A binder for this site on KhpA, a bacterial RNA-binding protein, had to satisfy several kinds of chemistry at once. Greasy side chains lay among exposed backbone groups and arginines, and much of the surface belonged to a long C-terminal tail that mixed acidic, basic and hydrophobic residues. The problem was to cover the nonpolar parts without leaving their polar neighbours short of partners.

The target sequence was: MAAKASSTYSDEEFLEYVVKALVDNPNAVKVSRKVDEMGVLLSVKVDKEDVGKLIGRQGNTANALRTLLRVVGIKNHARVNLKIEEPEGSTHVPRGGRGVDDVVDDLKL

The starting binder, a nanobody, was: QLQLVESGGGLVQAGGSMRLSCAASRNIRYAVMGWHRQAPGKQRELVAKIVRDAPTYADSVKGRFTISRDNTKNTVYLQMNSLKVEDTAVYYCAALSLLDEKIYWGQGTQVTVSS

The two are predicted to dock like this:
Amino acid sequence: MAAKASSTYSDEEFLEYVVKALVDNPNAVKVSRKVDEMGVLLSVKVDKEDVGKLIGRQGNTANALRTLLRVVGIKNHARVNLKIEEPEGSTHVPRGGRGVDDVVDDLKL
Amino acid sequence: QLQLVESGGGLVQAGGSMRLSCAASRNIRYAVMGWHRQAPGKQRELVAKIVRDAPTYADSVKGRFTISRDNTKNTVYLQMNSLKVEDTAVYYCAALSLLDEKIYWGQGTQVTVSS
């Protein structure tokens, strides 16, 4: 059998599969994919009761997902970033804080 | 878009106590919240962070400082007890969003511990 439709990306397919396995309402899972000069952005929307399951008790589930997507991205020569969307349609406020490169990693898990 | 505003700093004598507050402009439920400090001539360093209910502290402040959060008020606190002159620094509130990994910083509040 010939290979499947080319519109499916391995990073997107991987994320969708894993997230559907982690949540209580897999039918609400929606993944979208965007590419720019910073790399691939995968955005996942889930039922609001499932957001905490993607984050995990101490953020460990989200951290694991991001680690695995990094490996998938390296395999595909792309930087893959994950955004978990909150179900409420809140709008963004303009504005940057200041960044401090060396201390950013202190907050990571 | 997430803005953090620190308050509660000032002058305190060694051995004293002080509580810092950090008011967030939006929901902080899915964020790692932290306090960093920068003493004159030194690099900014992590003092404490909290992931949900699980705090982590720098060795230099363990047993003296307590981080806590109130998600209903979108506020994070740093209770500082048994203050030492070495704790003198500008203290910064920080947030790392677990939803998109963006980091946000406050403008800082000065803490001065006099002997």

All structures and binding outcomes here were predictions, with no experimental measurements behind them. Residues were numbered sequentially along each chain, not by an antibody scheme. Each step mutated the best design so far, called the reference, and was compared with it.

The first step combined Y30N and I103A. The binder's Tyr30, in CDR1, lay against Val51, Gly52 and Ile55 of the target, while its Ile103, in CDR3, touched target Val104. Once both mutations were in the sequence, predicted affinity was lower. The variant could not be placed reliably on the target. A small amide would plausibly cover the helical patch less well than a ring, but either mutation could have been responsible.

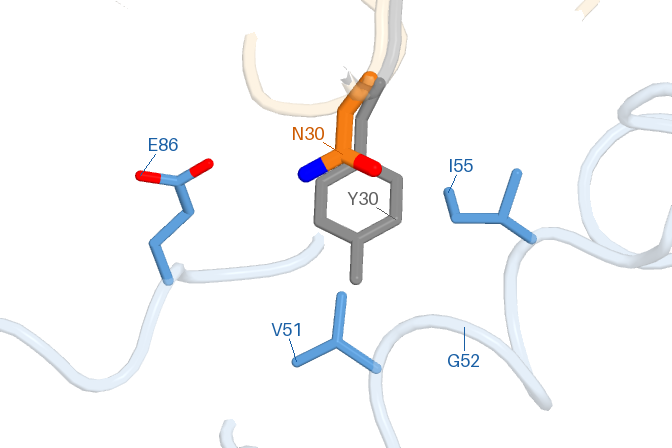
Y30N overlaid on the reference pose, with the old side chain in gray, the new one in orange and target Val51, Gly52, Ile55 and Glu86 in blue. The close-ups each come from a single predicted structure, whose polar contacts are dashed; the discussion ignores those that don't recur across predictions.

Next came G34Y, at a CDR1 glycine that only grazed the target's Leu107. With this mutation, the modelled complex seemed more loosely bound. Its geometry was too uncertain to read, though a tyrosine may simply have needed more room than there was beside the tail.

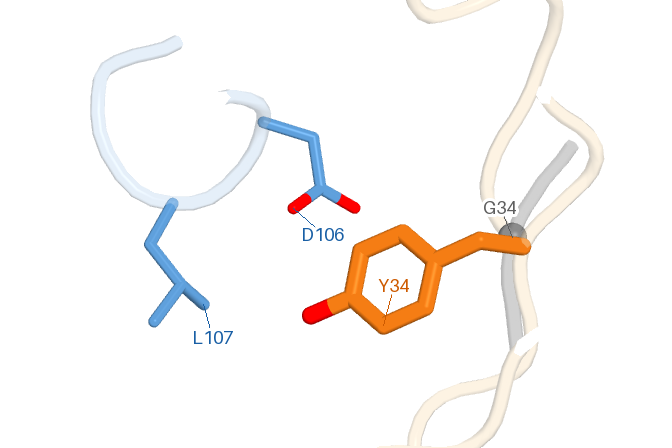
G34Y beside target Asp106 and Leu107.

K49L changed a CDR2 lysine that hydrogen-bonded to the backbone of target Asp106 and Lys108 and rested against Leu107 between them. The variant's predicted engagement with the target likely faded. No dependable structure emerged, but a leucine side chain cannot donate hydrogen bonds, so losing that hold on the backbone was a reasonable explanation.

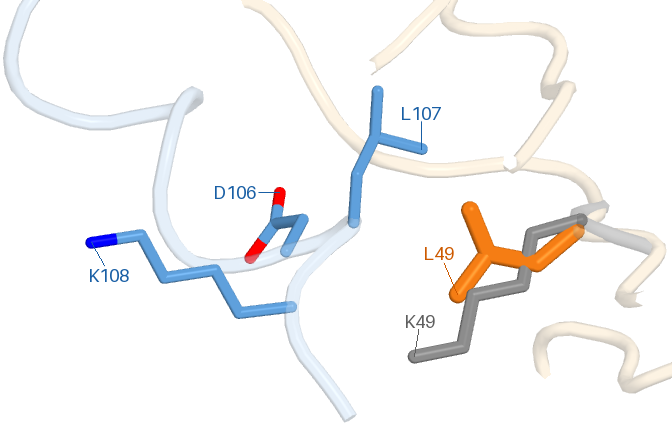
K49L overlaid on the reference pose, with target Asp106, Leu107 and Lys108.

The following step paired K49N, at the same lysine, with L99M. In CDR3, Leu99 made backbone hydrogen bonds to the target's Arg66 and Ile84 and nestled against its Ile84 and Glu86. Once the pair was in place, computed affinity dropped, and the new contacts remained unresolved. Asparagine may have been too short to stand in for lysine, or methionine too flexible to replace leucine, but the two effects could not be separated.

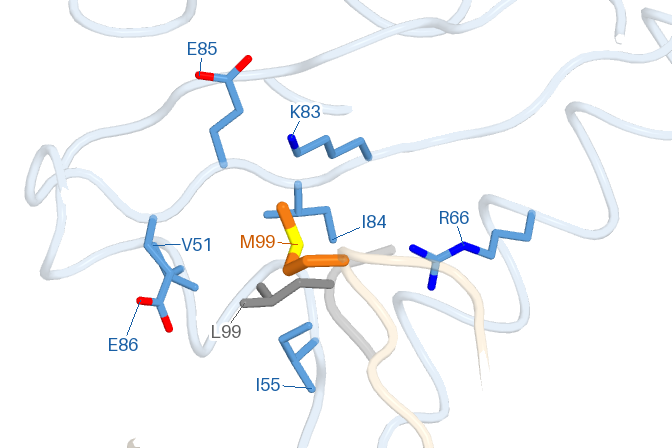
L99M overlaid on the reference pose, near target Ile55, Arg66, Ile84 and Glu86.

I103S replaced the binder isoleucine that touched target Val104. With I103S, the modelled complex seemed more tightly bound, and this variant became the reference. Serine still met Val104, and the binder's framework residue Trp105 now reached it too. Trimming the branched side chain perhaps let the tail settle closer. Alanine here had been tried only alongside Y30N, so that earlier result was no clean test of a small residue.

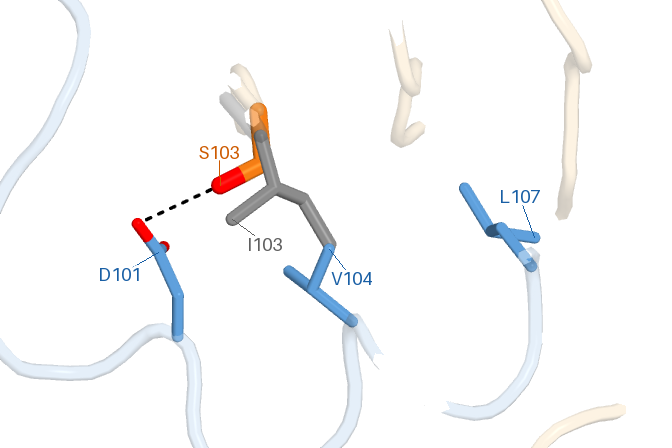
I103S with target Asp101, Val104 and Leu107.

R52D reversed a charge in CDR2, where Arg52 lay against the target's Arg57 and hydrogen-bonded to its backbone. The variant's predicted engagement likely intensified, and R52D joined I103S in the reference. Asp52 contacted the neighbouring target residue, Gln58, and bonded to its backbone, while binder Val32 gained a contact with target Leu109. The old arrangement had put two positive side chains together, and relieving that repulsion probably helped.

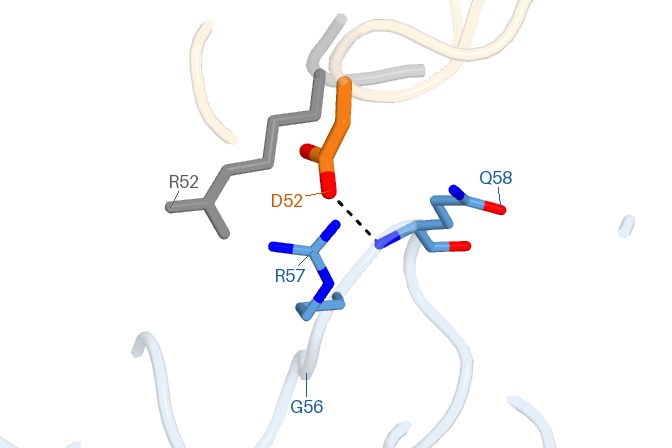
R52D beside target Gly56, Arg57 and Gln58.

V32H altered a CDR1 valine that sat against the target's Leu107 and Leu109. Once histidine was in the sequence, expected affinity was lower. His32 kept the Leu109 contact and hydrogen-bonded to the backbone of target Gln58 and Leu107, but the binder shifted. Although its Leu98 picked up target Gly59, its Tyr30 left target Gly52, its Ala54 left Gln58, and its Lys49 lost the bond to target Lys108. The new hydrogen bonds apparently did not repay the disturbance around them.

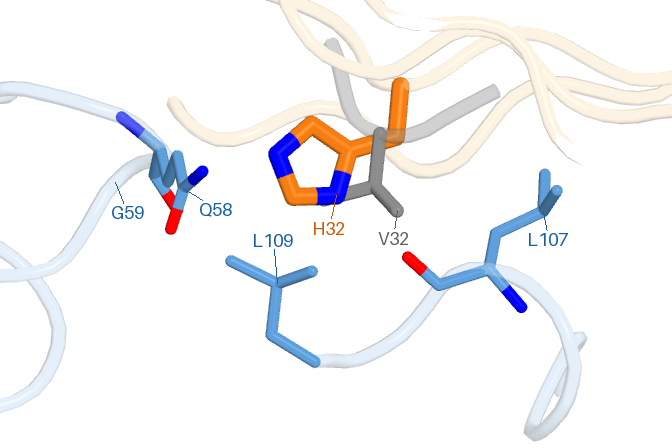
V32H among target Gln58, Gly59, Leu107 and Leu109.

E101D shortened a CDR3 glutamate that leaned on the target's Arg66 and formed a salt bridge with it. With E101D, the modelled complex seemed about as tightly bound, and the reference kept its glutamate. Aspartate still touched Arg66 but made no salt bridge, and binder Asp100 lost contact with target Lys83. The bridge may have been worth little, as often happens when water competes for both charges.

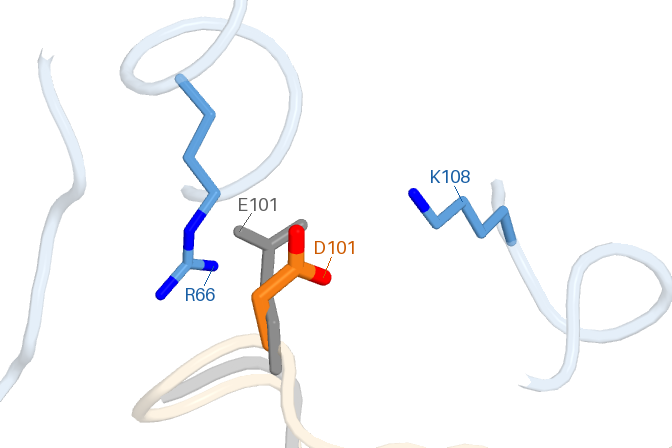
E101D with target Arg66 and Lys108.

R26K and Y104F arrived together. The binder's Arg26 only brushed target Thr91 and Val93, and its Tyr104 had no consistent partner on the target. This variant's predicted engagement likely faded sharply, and no trustworthy binding arrangement was found. The contacts did not explain so large an effect from two conservative mutations.

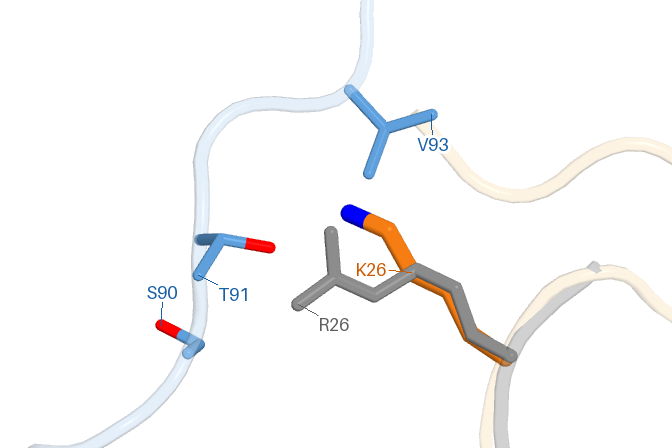
R26K overlaid on the reference pose, near target Ser90, Thr91 and Val93.

Another pair was K49Y with S103H. In the reference, binder Lys49 held the tail's backbone on either side of Leu107, and binder Ser103 touched target Val103 and Val104. Once both rings were in the sequence, computed affinity was far lower. The binder moved, leaving its Tyr49 against target Val104 and its His103 just skimming target Asp106 and Leu107. Its His36 and Leu46 both let go of Asp106, and its Val32 parted from target Leu109. Lost hydrogen bonds, added bulk or both could have dislodged the tail.

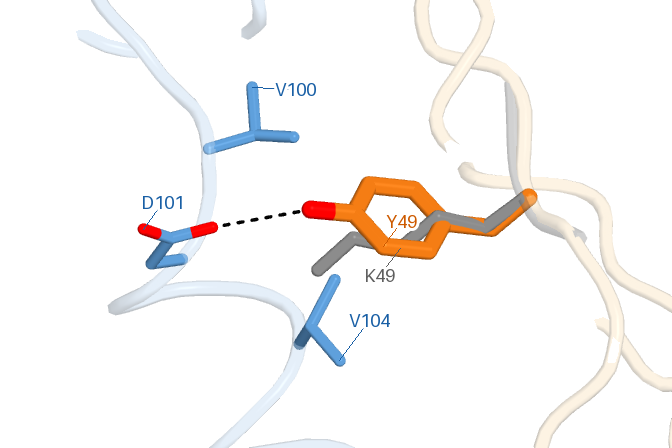
K49Y with the old binder overlaid on the new pose, near target Val100, Asp101 and Val104.

D52Y exchanged the binder aspartate that touched target Gln58 and bonded to its backbone. With tyrosine there, the modelled complex seemed much more loosely bound, and its contacts could not be assigned. Since aspartate had outranked both arginine and tyrosine, merely avoiding positive charge looked insufficient. Small size, negative charge or the two together probably suited this target loop.

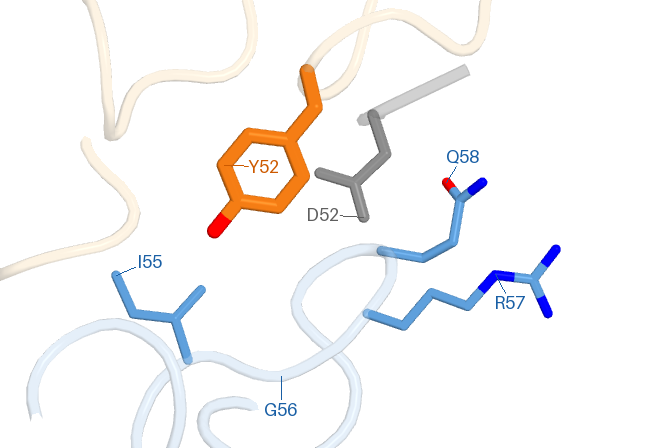
D52Y beside target Ile55, Gly56, Arg57 and Gln58.

L99Q put an amide in place of the CDR3 leucine that rested on target Ile84 and Glu86. The variant's predicted engagement likely fell away steeply, with no reliable placement to inspect. Glutamine could in principle make the same backbone hydrogen bonds, so the result suggested that the nonpolar side chain mattered, perhaps by shielding those bonds from water.

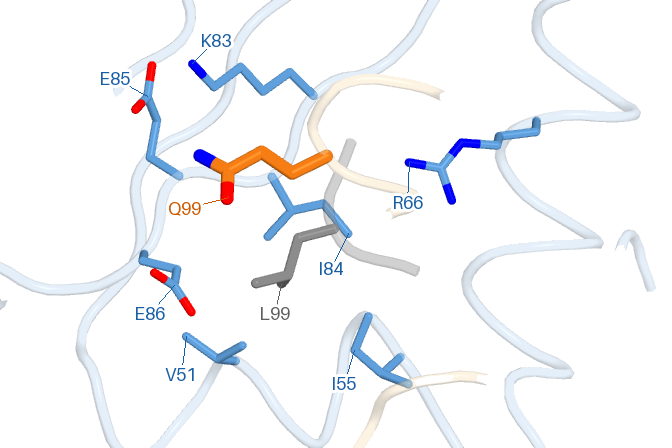
L99Q overlaid on the reference pose, near target Ile55, Arg66, Ile84 and Glu86.

L99W swapped that same leucine, seated by target Ile84, for a large aromatic residue. Once tryptophan was in the sequence, predicted affinity was much lower. The geometry was again unclear, but hydrophobicity alone did not seem to be enough. Taken with glutamine, and more tentatively with the earlier methionine pair, this pointed to a need for leucine's size and shape as well.

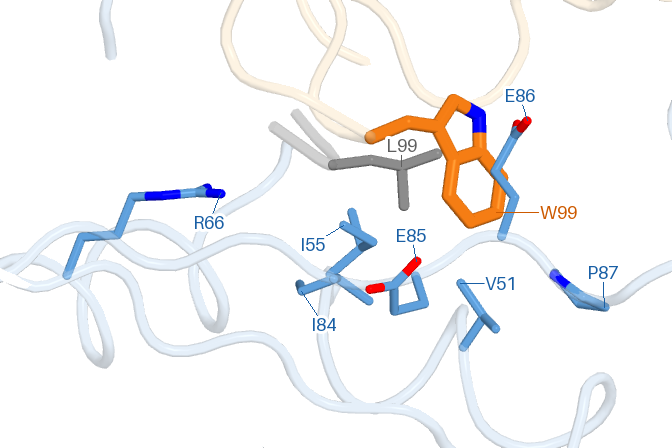
L99W overlaid on the reference pose, near target Arg66, Ile84, Glu86 and Pro87.

R26S and K102D removed two positive charges from the binder and added a negative one. Its Arg26 made only glancing contact with target Thr91 and Val93, and its Lys102 made none that persisted. With both mutations, the modelled complex seemed more tightly bound, and both were carried into the reference. Ser26 had no lasting target contact, while the new Asp102 lightly touched target Arg98. A better charge match to the tail's arginines was plausible, although such sparse contacts established little and neither mutation could take the credit alone.

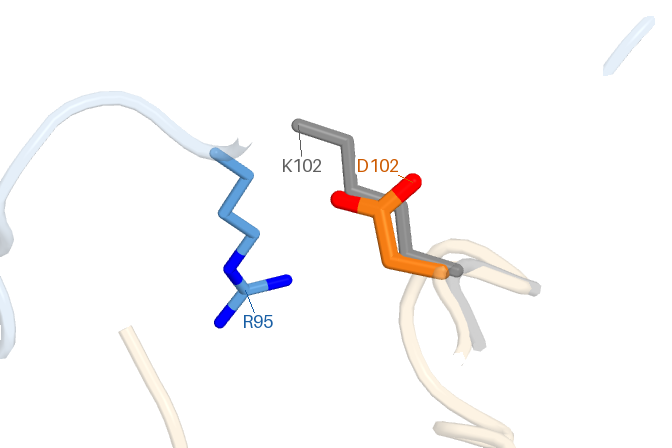
K102D with target Arg95.

V32F enlarged the CDR1 valine, which in this reference rested on target Leu107. The variant's predicted engagement likely weakened. Phenylalanine reached target Gln58, Leu107 and Leu109, but the binder's Tyr30, Ala54 and Leu98 lost their respective contacts with target Gly52, Gln58 and Leu109. Like histidine before it, the ring seemed to make its own contacts at its neighbours' expense.

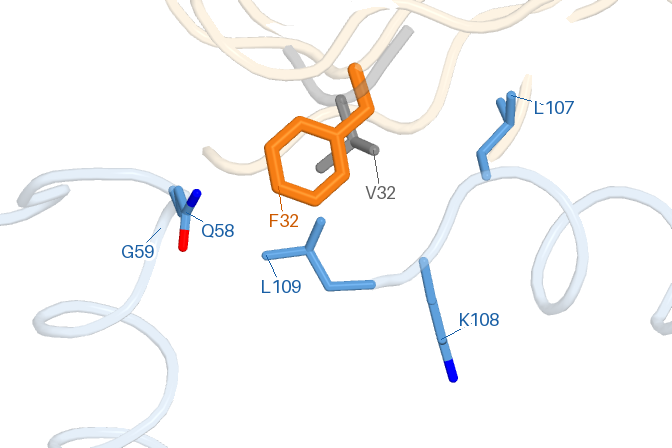
V32F among target Gln58, Gly59, Leu107, Lys108 and Leu109.

Y30L was then combined with L96Y. Binder Tyr30 covered target Val51, Gly52 and Ile55 and by now also hydrogen-bonded to the Gly52 backbone, while binder Leu96 lay along target Leu107 and Lys108. Once these mutations were in, expected affinity was far lower. Tyr96 kept both partners, but Leu30 scarcely reached Ile55. The binder also lost the bond from its His36 to target Asp106 and the contact from its Ala54 to target Gln58. Uncovering the helical patch was a likely contributor, though neither mutation was tested alone.

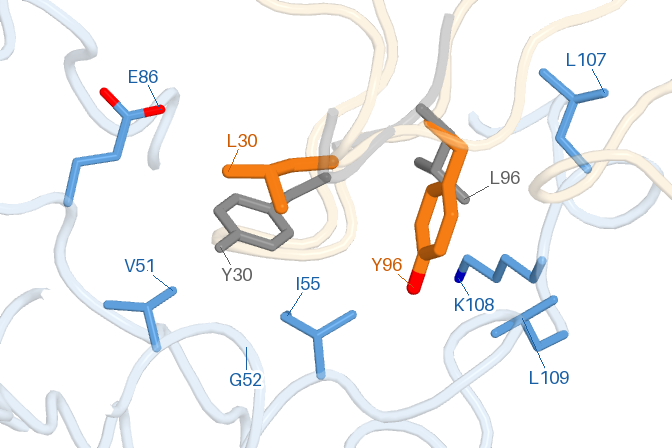
Y30L and L96Y with target Val51, Gly52, Ile55, Leu107 and Lys108.

Y104R changed a CDR3 tyrosine that now just brushed the target's Arg95. With Y104R, the modelled complex seemed about as tightly bound, so the mutation was not kept. The arginine made only a faint contact with target Val104, consistent with a position at the margin of the interface.

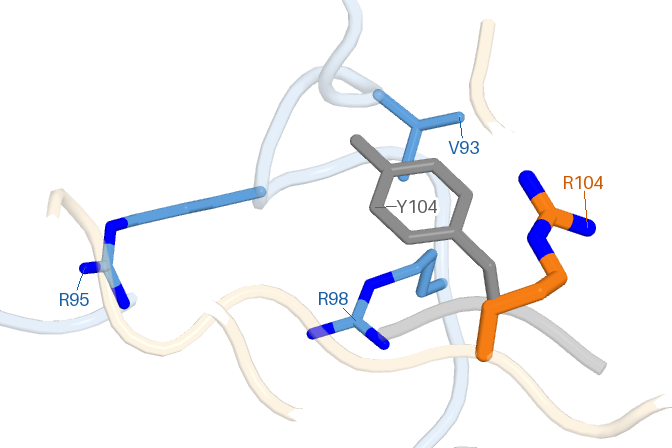
Y104R near target Val93, Arg95 and Arg98.

The best design of the series carried R26S, R52D, K102D and I103S. It was predicted to bind far better than the start, with moderate confidence in its modelled interface.

Its sequence was: QLQLVESGGGLVQAGGSMRLSCAASSNIRYAVMGWHRQAPGKQRELVAKIVDDAPTYADSVKGRFTISRDNTKNTVYLQMNSLKVEDTAVYYCAALSLLDEDSYWGQGTQVTVSS

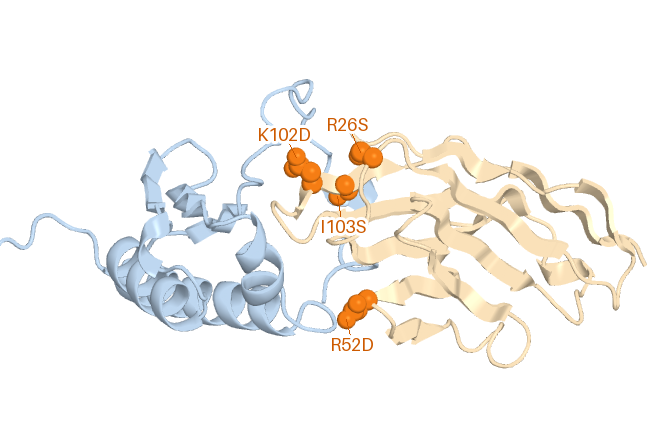
The whole final complex, with the target in pale blue, the binder in pale orange and the side chains of R26S, R52D, K102D and I103S as orange spheres.

Overall, the predictions favored a binder that held both the body of KhpA and its tail. On the body, that meant leucine at binder position 99, paired backbone to backbone with target Ile84, and a small acidic residue at 52 beside target Arg57 and Gln58. Tyrosine at 30 probably suited the helical patch, although it was only ever replaced in double mutants. On the tail, they favored lysine at binder position 49 for its hydrogen bonds to the backbone, with the binder's His36, Leu46, Leu96 and Leu98 supplying the surrounding contacts.

The predictions also favored compact binder residues near the tail: valine at 32, glycine at 34 and serine at 103, which in the final model touched target Val103 and hydrogen-bonded to target Arg98. Less positive charge across binder positions 26 and 102 was preferred as a pair, while 101 and 104 each tolerated a substitution. They argued against rings at 32, 34 and 52, a polar or oversized residue at 99, and giving up the lysine at 49. Against this target, a new contact counted for little if making it displaced the contacts already there.